# A minibinder on the helical face of a PIN domain

The surface this binder covered was mostly helical: a patch of leucines, bordered by acidic side chains and, along one edge, by an asparagine and a tyrosine. It belonged to a PIN domain-containing protein from the TACK group of archaea. The binder, 87 residues long, met it with three helices and their adjoining loops.

Target sequence: MSLILIDTNVFLELLLGRKRAEECERLLDLVSKGEIEAVVTHFSVHALEAILKDSEALILLLRNIQYSSGLYVYSTDLTEEEAIAIVSQKMGRDFDDSLQYYVAKKLGAECIVSFDKHFDGLDIPRVEPKHILERTRKR

Starting binder: MSFRYRELGMTPLEQIRDSLENLRENLRFLRENADTLSPTARRVARVFLRSRIEGLAEFILEETGKPNPAHDAVAEAFNEFFAGDDQ

The two are predicted to dock like this:
Amino acid sequence: MSLILIDTNVFLELLLGRKRAEECERLLDLVSKGEIEAVVTHFSVHALEAILKDSEALILLLRNIQYSSGLYVYSTDLTEEEAIAIVSQKMGRDFDDSLQYYVAKKLGAECIVSFDKHFDGLDIPRVEPKHILERTRKR
Amino acid sequence: MSFRYRELGMTPLEQIRDSLENLRENLRFLRENADTLSPTARRVARVFLRSRIEGLAEFILEETGKPNPAHDAVAEAFNEFFAGDDQ
């Protein structure tokens, strides 16, 4: 199974109980069990920390992310973020999207799993969780 | 093997013990805070712990060939805590 990068909004859709929560849960279940290998950026984790504003939910999330068998958390350093900011300026894309793309390219992710259409048009495809689930079922 | 255990160089038995201890701590946290847990916190716990308990059961059988009583106790505690959340 090739590596995927999971964007922040996939976690948010699940954790906030939004309408696509079920497909996000099914994807993250496979990742947690190690059936799918995925990367999430530490940047996304920090975004979740800022948005959820619920200490108990954060404690549970952070404890369990570390033990998800297929989930790798990638942290960018300042040198990487400087390079990302330069690319962000040149490409006219915001810093957050540029960081996710950088990590996906660096780690060789086959796709970015996200509901954000701003990832369309890159040389890495954007897919939604249902696309990954459909591929996994065909195995 | 998860990235965590690869980085730490743990044997399968060490992995089982570490994961079980973390699961126990999660269940203790849930019990201690049961009155104040938000729907979000309950969803996080239910989703991630269920997946981990199921995956660990499979790993234990693969590595040892038999069930683990401590894992059975963890699974039972999880099911008891979420008994009213089903369906």

All structures and binding effects here were computed rather than measured, and may be mistaken. Each trial made one edit to the reference, meaning the best design up to that point, and the edit was carried forward only if the variant ranked better.

## Helix 2 beside the target's tyrosine

Trial 1 made the edit N22M in binder helix 2, where the asparagine lay against target Y67. The predicted verdict on binding was strongly unfavorable. Methionine still reached Y67, but binder N26 and R52 both lost their hydrogen bonds to target N64. The longer, nonpolar side chain probably disturbed the polar contacts next door.

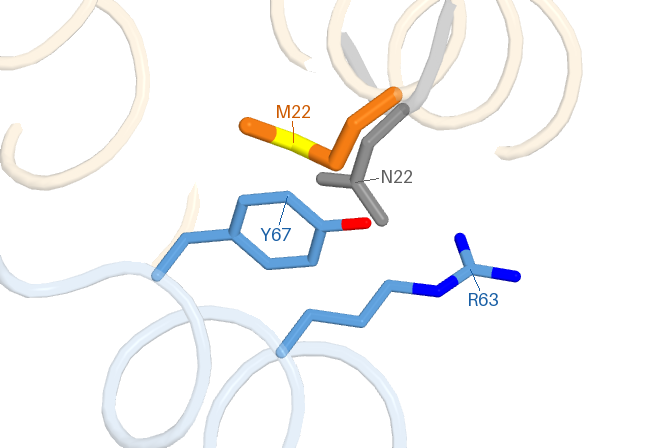
N22M beside target R63 and Y67, with the old side chain in gray, the new one in orange and target residues in blue. Only one of the repeated predictions is pictured each time, with dashes for its possible hydrogen bonds; the text counts only contacts that most of the models share.

Trial 2 changed the same asparagine beside target Y67, this time with N22S. The variant was predicted to bind more strongly, and it became the reference. Serine kept the Y67 contact, while in binder helix 1, R4 formed a backbone-to-backbone hydrogen bond with target Q66 and R6 bonded to the backbone of target L71. A smaller polar residue may have let this edge settle more comfortably, though the new bonds need not have caused the gain.

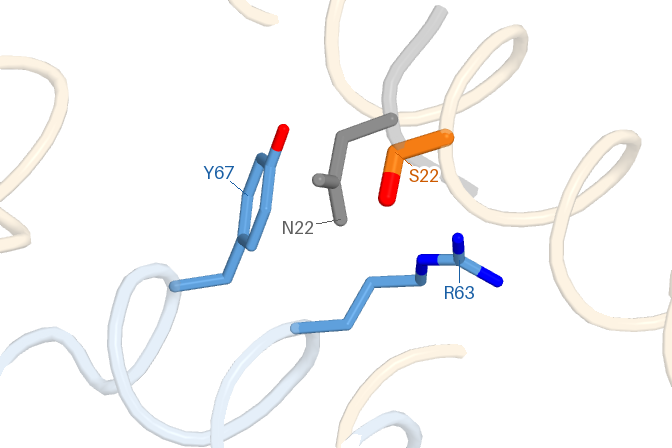
N22S with target R63 and Y67.

## The leucine patch and the neighboring loop

Trial 3 introduced V44F in binder helix 3, where valine sat among target L15, L60 and L61. The edit made modelled binding much weaker. Phenylalanine touched the same leucines, but binder F48 lost contact with target L61 and I65. The ring was probably too large for the site and propped its neighbor away from the surface.

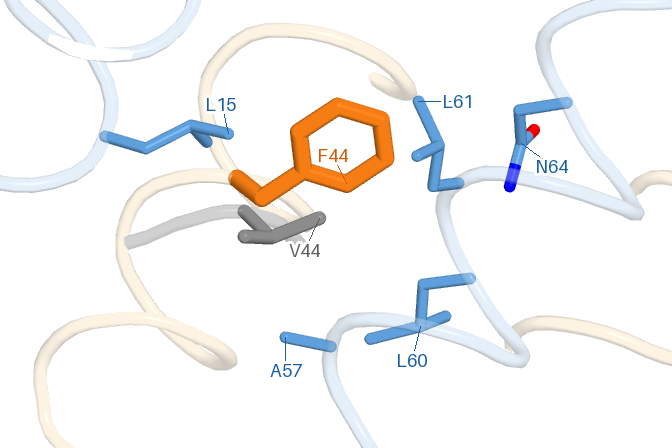
V44F among target L15, A57, L60, L61 and N64.

Trial 4 placed S38E in the loop between binder helices 2 and 3, where serine hydrogen-bonded to target D54. In predicted binding, the advantage went to the reference by a wide margin. Glutamate only grazed target D54 and E56, and the serine's bond was gone, as were those from binder R4 and R6 to the target backbone. Trading a short hydrogen-bond donor for a negative charge beside two acids was the likely trouble.

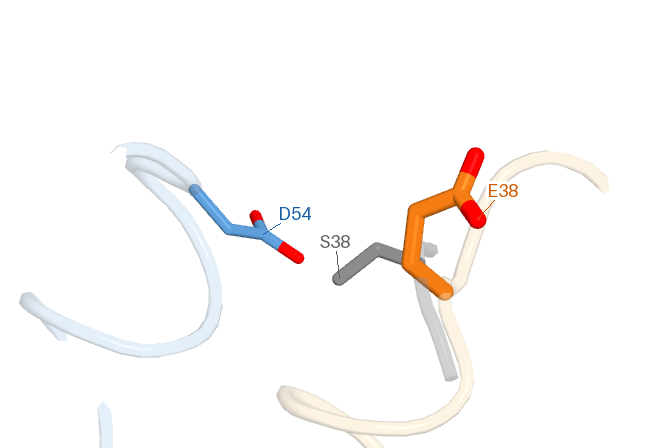
S38E next to target D54.

Trial 5 tested F29I in binder helix 2, whose ring had covered target E56, I59 and L60. Computed affinity showed a steep decline from the reference. Isoleucine made only glancing contact with target E56, I59 and R63. Binder L30 and A45 came away from target L60, and binder N26 touched that leucine in place of bonding to target N64. Hydrophobicity alone seemed insufficient without the ring's reach and breadth.

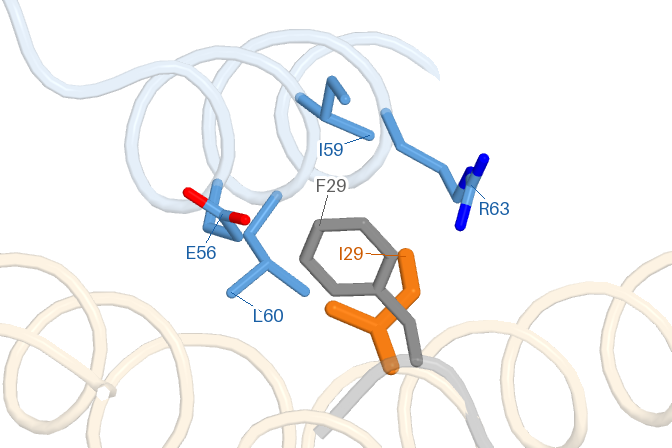
F29I facing target E56, I59, L60 and R63.

Trial 6 returned to the binder loop with L37P, at a leucine that rested against target E56. With proline introduced, the prediction was for much looser binding. Little of the E56 contact remained, and binder R4 and R6 lost their bonds to the target backbone. Proline restricts the backbone and lacks an amide hydrogen, so it may have reshaped the loop as well as removing the leucine's packing.

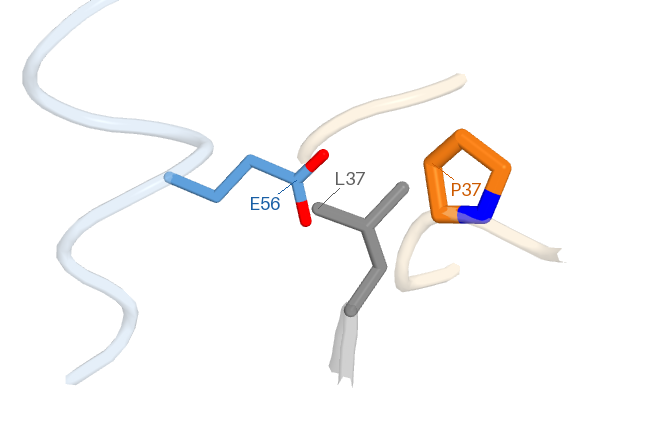
L37P beside target E56.

## Around the tyrosine and the adjacent strand

Trial 7 made D18F in binder helix 2, replacing an aspartate that hydrogen-bonded to target Y67. The computed verdict was heavily unfavorable. The variant could not be placed reliably on the target, so there were no new contacts to interpret. Phenylalanine could not have kept the aspartate's hydrogen bond, and its bulk may have added to the cost.

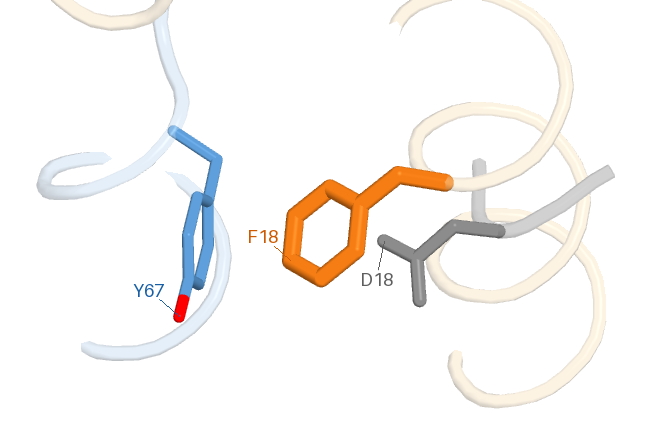
D18F near target Y67.

Trial 8 tried R52G in binder helix 3, where arginine hydrogen-bonded to target N64 and lay along both N64 and Y67. This variant was expected to bind far less strongly. No dependable model of the complex emerged. Removing the side chain presumably cost those interactions, and glycine may also have destabilized the helix.

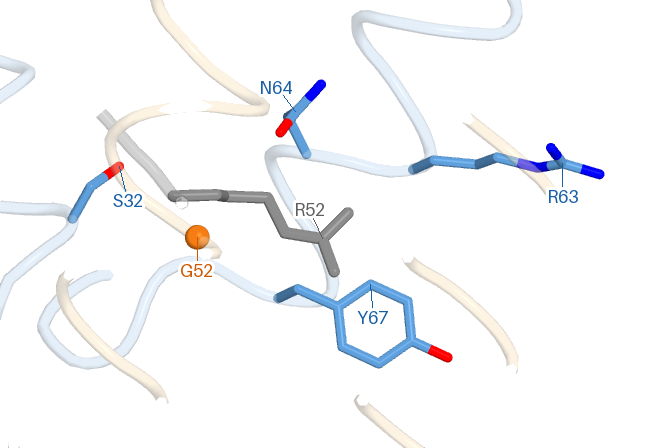
R52G with target S32, R63, N64 and Y67.

Trial 9 introduced F3M in binder helix 1, where the ring only brushed target Q66, S68 and L71. The edit made predicted binding essentially no different, and it was not kept. Methionine settled against target Q66, L71, Y72 and V73. The fuller contact did not explain the tie, though packing at this margin may simply have been worth little.

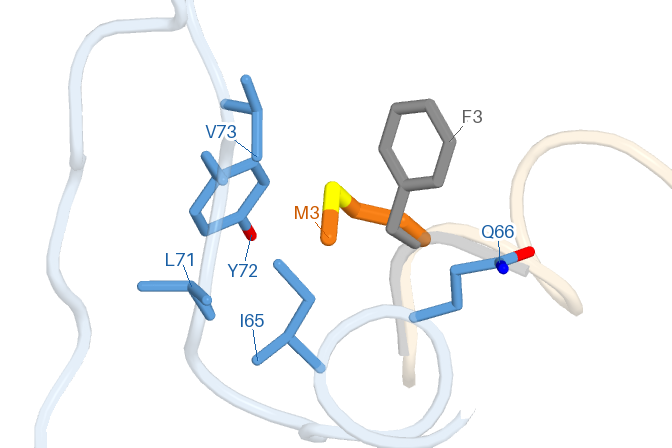
F3M alongside target Q66, L71, Y72 and V73.

## The contact faces of helices 2 and 3

Trial 10 put V44W at the binder valine nestled among target L15, L60 and L61. Set against the variant, the reference held a large advantage in modelled binding. The bound arrangement was too uncertain to read. Together with the phenylalanine result, this suggested a hollow with room for a small aliphatic group but not an aromatic ring.

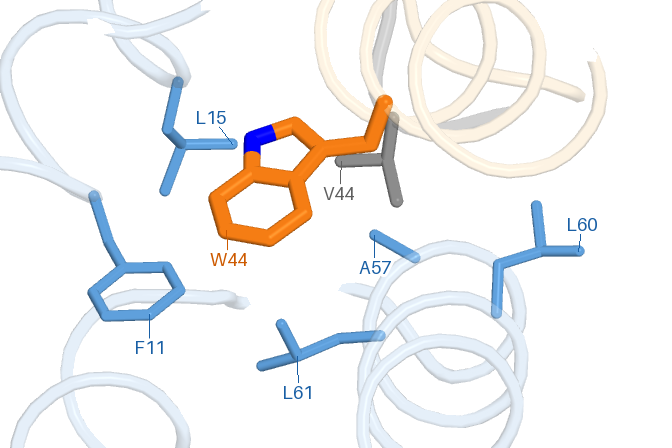
V44W among target F11, L15, A57, L60 and L61.

Trial 11 moved one residue along binder helix 3 to A45F, where alanine touched target L60. Predicted affinity fell far below that of the reference. The calculation gave no trustworthy placement for the binder. Since a methyl group already reached the target here, a phenyl ring probably had nowhere to go.

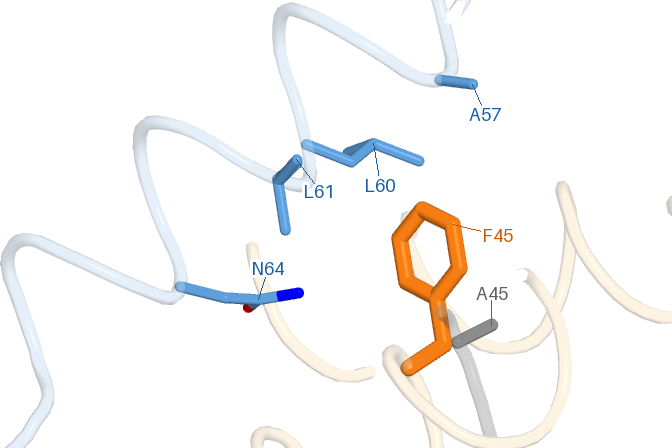
A45F opposite target A57, L60, L61 and N64.

Trial 12 made G55A farther along binder helix 3, at a glycine that scarcely reached target K33. With alanine in place, computed binding held steady, and the reference kept its glycine. The methyl group met K33, and binder R50 gained a salt bridge to target D29, while binder E54 lost its bridge to K33. These and other small shifts may have cancelled out.

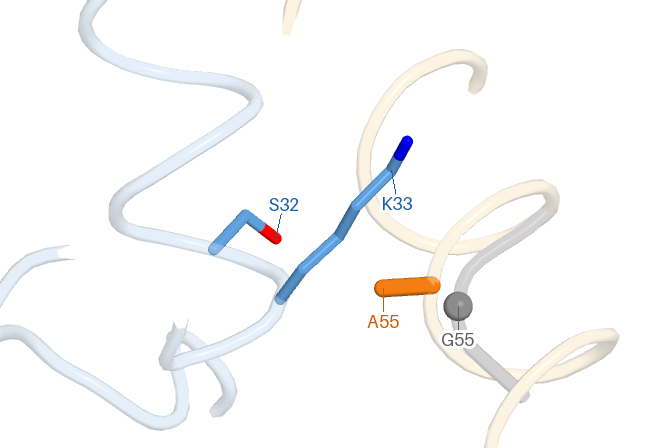
G55A near target S32 and K33.

Trial 13 tested S19F in binder helix 2, where serine made only faint contact with target Y67. The verdict on predicted binding was unfavorable by a large margin. No convincing complex was obtained, leaving the cause uncertain. Crowding near the tyrosine was plausible, since a lightly touching residue does not necessarily have free space around it.

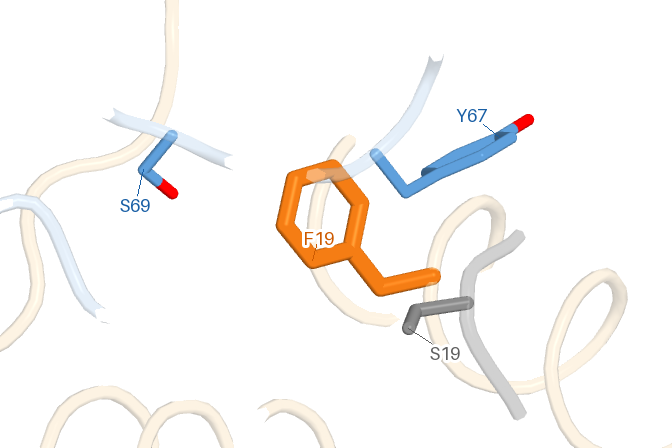
S19F beside target Y67 and S69.

Trial 14 introduced V47F in binder helix 3, where valine contacted target L14 and E25. By prediction the variant bound more strongly, and it became the reference, carrying N22S with it. Phenylalanine retained both contacts and extended to target L28 and D29. Nearby, binder R43 gained a hydrogen bond to the backbone of target L15 and a contact with target L16. The ring probably covered surface that valine had been too short to reach.

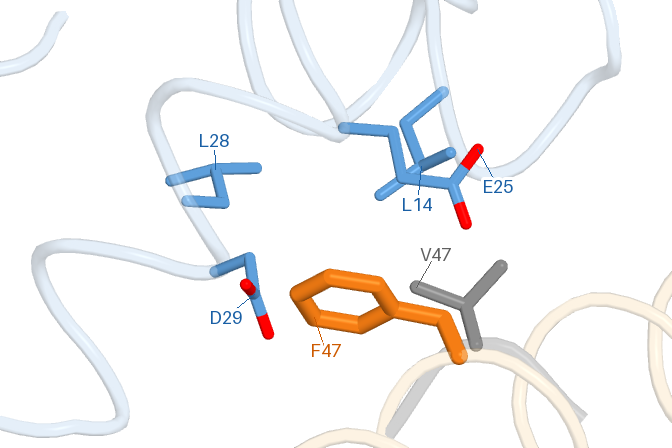
V47F against target L14, E25, L28 and D29.

Trial 15 made N33S toward the end of binder helix 2, where asparagine leaned on target E56. The edit left modelled binding about the same and was not carried forward. Serine hardly reached E56, and no contacts changed elsewhere. The asparagine's contact therefore seemed to contribute little.

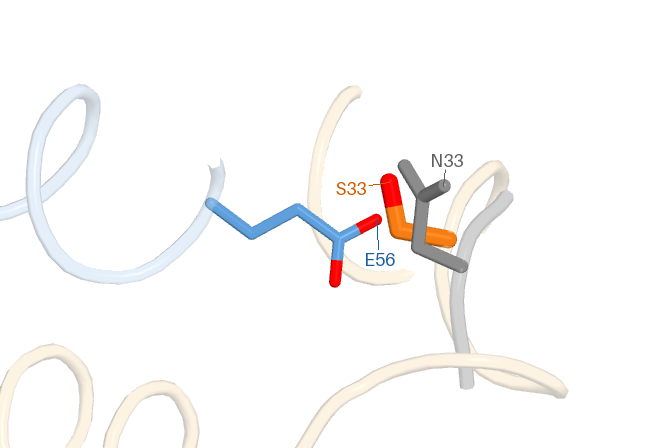
N33S next to target E56.

Trial 16 applied S22V to the binder serine lying against target Y67. The predicted comparison went overwhelmingly to the reference. The variant had no well-defined position on the target. Valine is nonpolar and branches close to the backbone, and alongside the methionine and asparagine results it suggested a site best suited to something both small and polar.

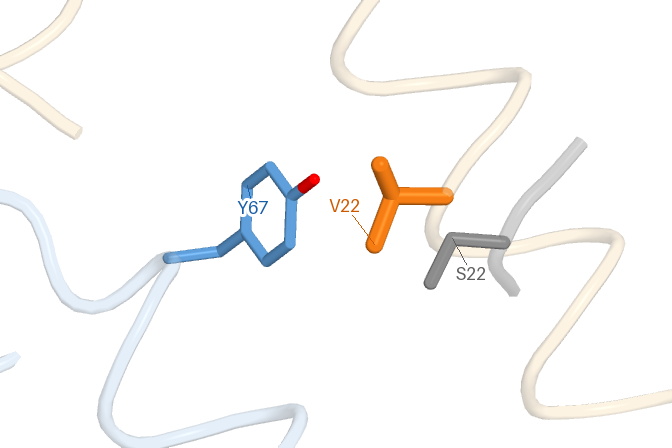
S22V beside target Y67.

Trial 17 tried F47R at the binder ring spanning target L14, E25, L28 and D29. Computed affinity dropped sharply from the reference. Arginine touched E25 and formed a salt bridge with it, but gave up the other contacts, including both leucines. Binder R4 and R6 also lost their bonds to the target backbone. An exposed charge pair apparently could not replace the hydrophobic contact that valine offered in part and phenylalanine more fully.

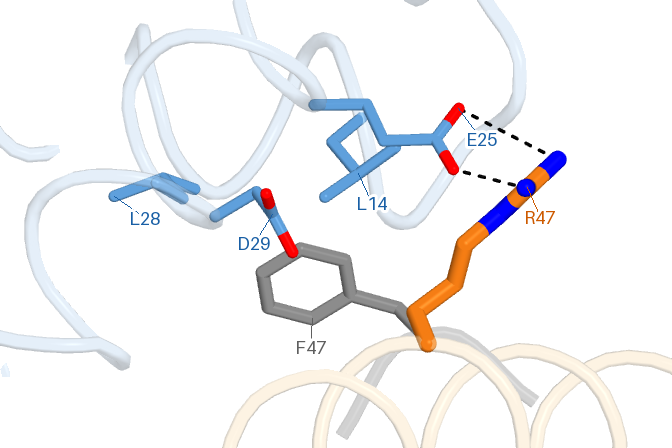
F47R with target L14, E25, L28 and D29.

## The binder's amino terminus and loop

Trial 18 placed S2L near the binder's amino terminus, where serine touched target Y67. When leucine was introduced, predicted binding stayed level, and the reference was unchanged. Leucine found no lasting contact with the target, and binder R4 and R6 lost their bonds to the backbone of target Q66 and L71. Their loss at no evident cost argued against those bonds alone explaining the earlier outcomes.

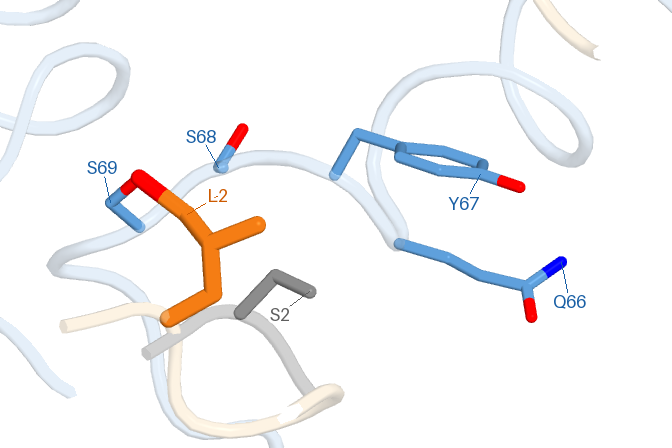
S2L near target Q66, Y67, S68 and S69.

Trial 19 made S38T at the binder loop serine that hydrogen-bonded to target D54. The modelled verdict on binding was neutral, so serine stayed. Threonine preserved the bond to D54. Given the glutamate result, a short side chain bearing a hydroxyl seemed to be what mattered, with an extra methyl group tolerated.

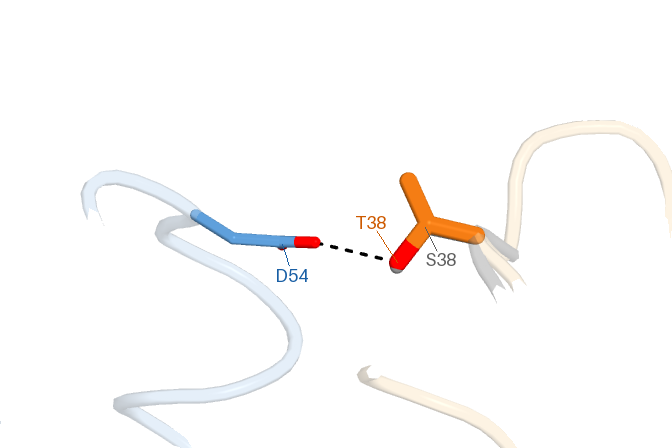
S38T next to target D54.

## The interface as a whole

The best design in the series carried N22S and V47F. It ranked far above the start in predicted binding, and its interface was modelled with confidence.

Final binder: MSFRYRELGMTPLEQIRDSLESLRENLRFLRENADTLSPTARRVARFFLRSRIEGLAEFILEETGKPNPAHDAVAEAFNEFFAGDDQ

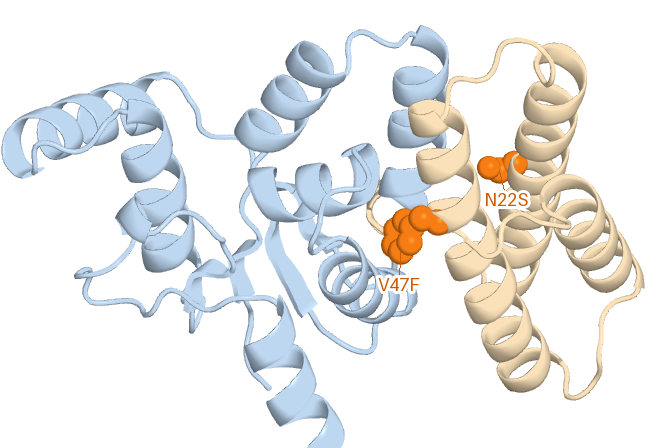
The final complex, with the target in pale blue, the binder in pale orange and the side chains changed by N22S and V47F as orange spheres.

The predictions favored a hydrophobic center matched closely in size to the target's leucine patch. Phenylalanine suited binder position 29, over target I59 and L60, and position 47, over target L14 and L28. Between them, binder V44 and A45 did best left small, and every aromatic replacement tried there was predicted to weaken binding greatly.

Around that center, the predictions favored particular polar side chains. Near target N64 and Y67, these were the binder's hydrogen-bonding D18 and R52, with serines at positions 19 and 22. In the binder loop, they favored serine or threonine at position 38 to bond with target D54, next to leucine at position 37 against target E56. The edits tried at binder positions 2, 3, 33 and 55 made little difference.

On this computed evidence, the things to avoid were larger nonpolar groups on helix 2 beside the target's tyrosine, a negative charge facing target D54, proline at binder position 37 and glycine at position 52. At the leucine patch, the predictions favored keeping both rings over a shorter side chain or a salt bridge, and adding bulk only where there was uncovered surface to receive it.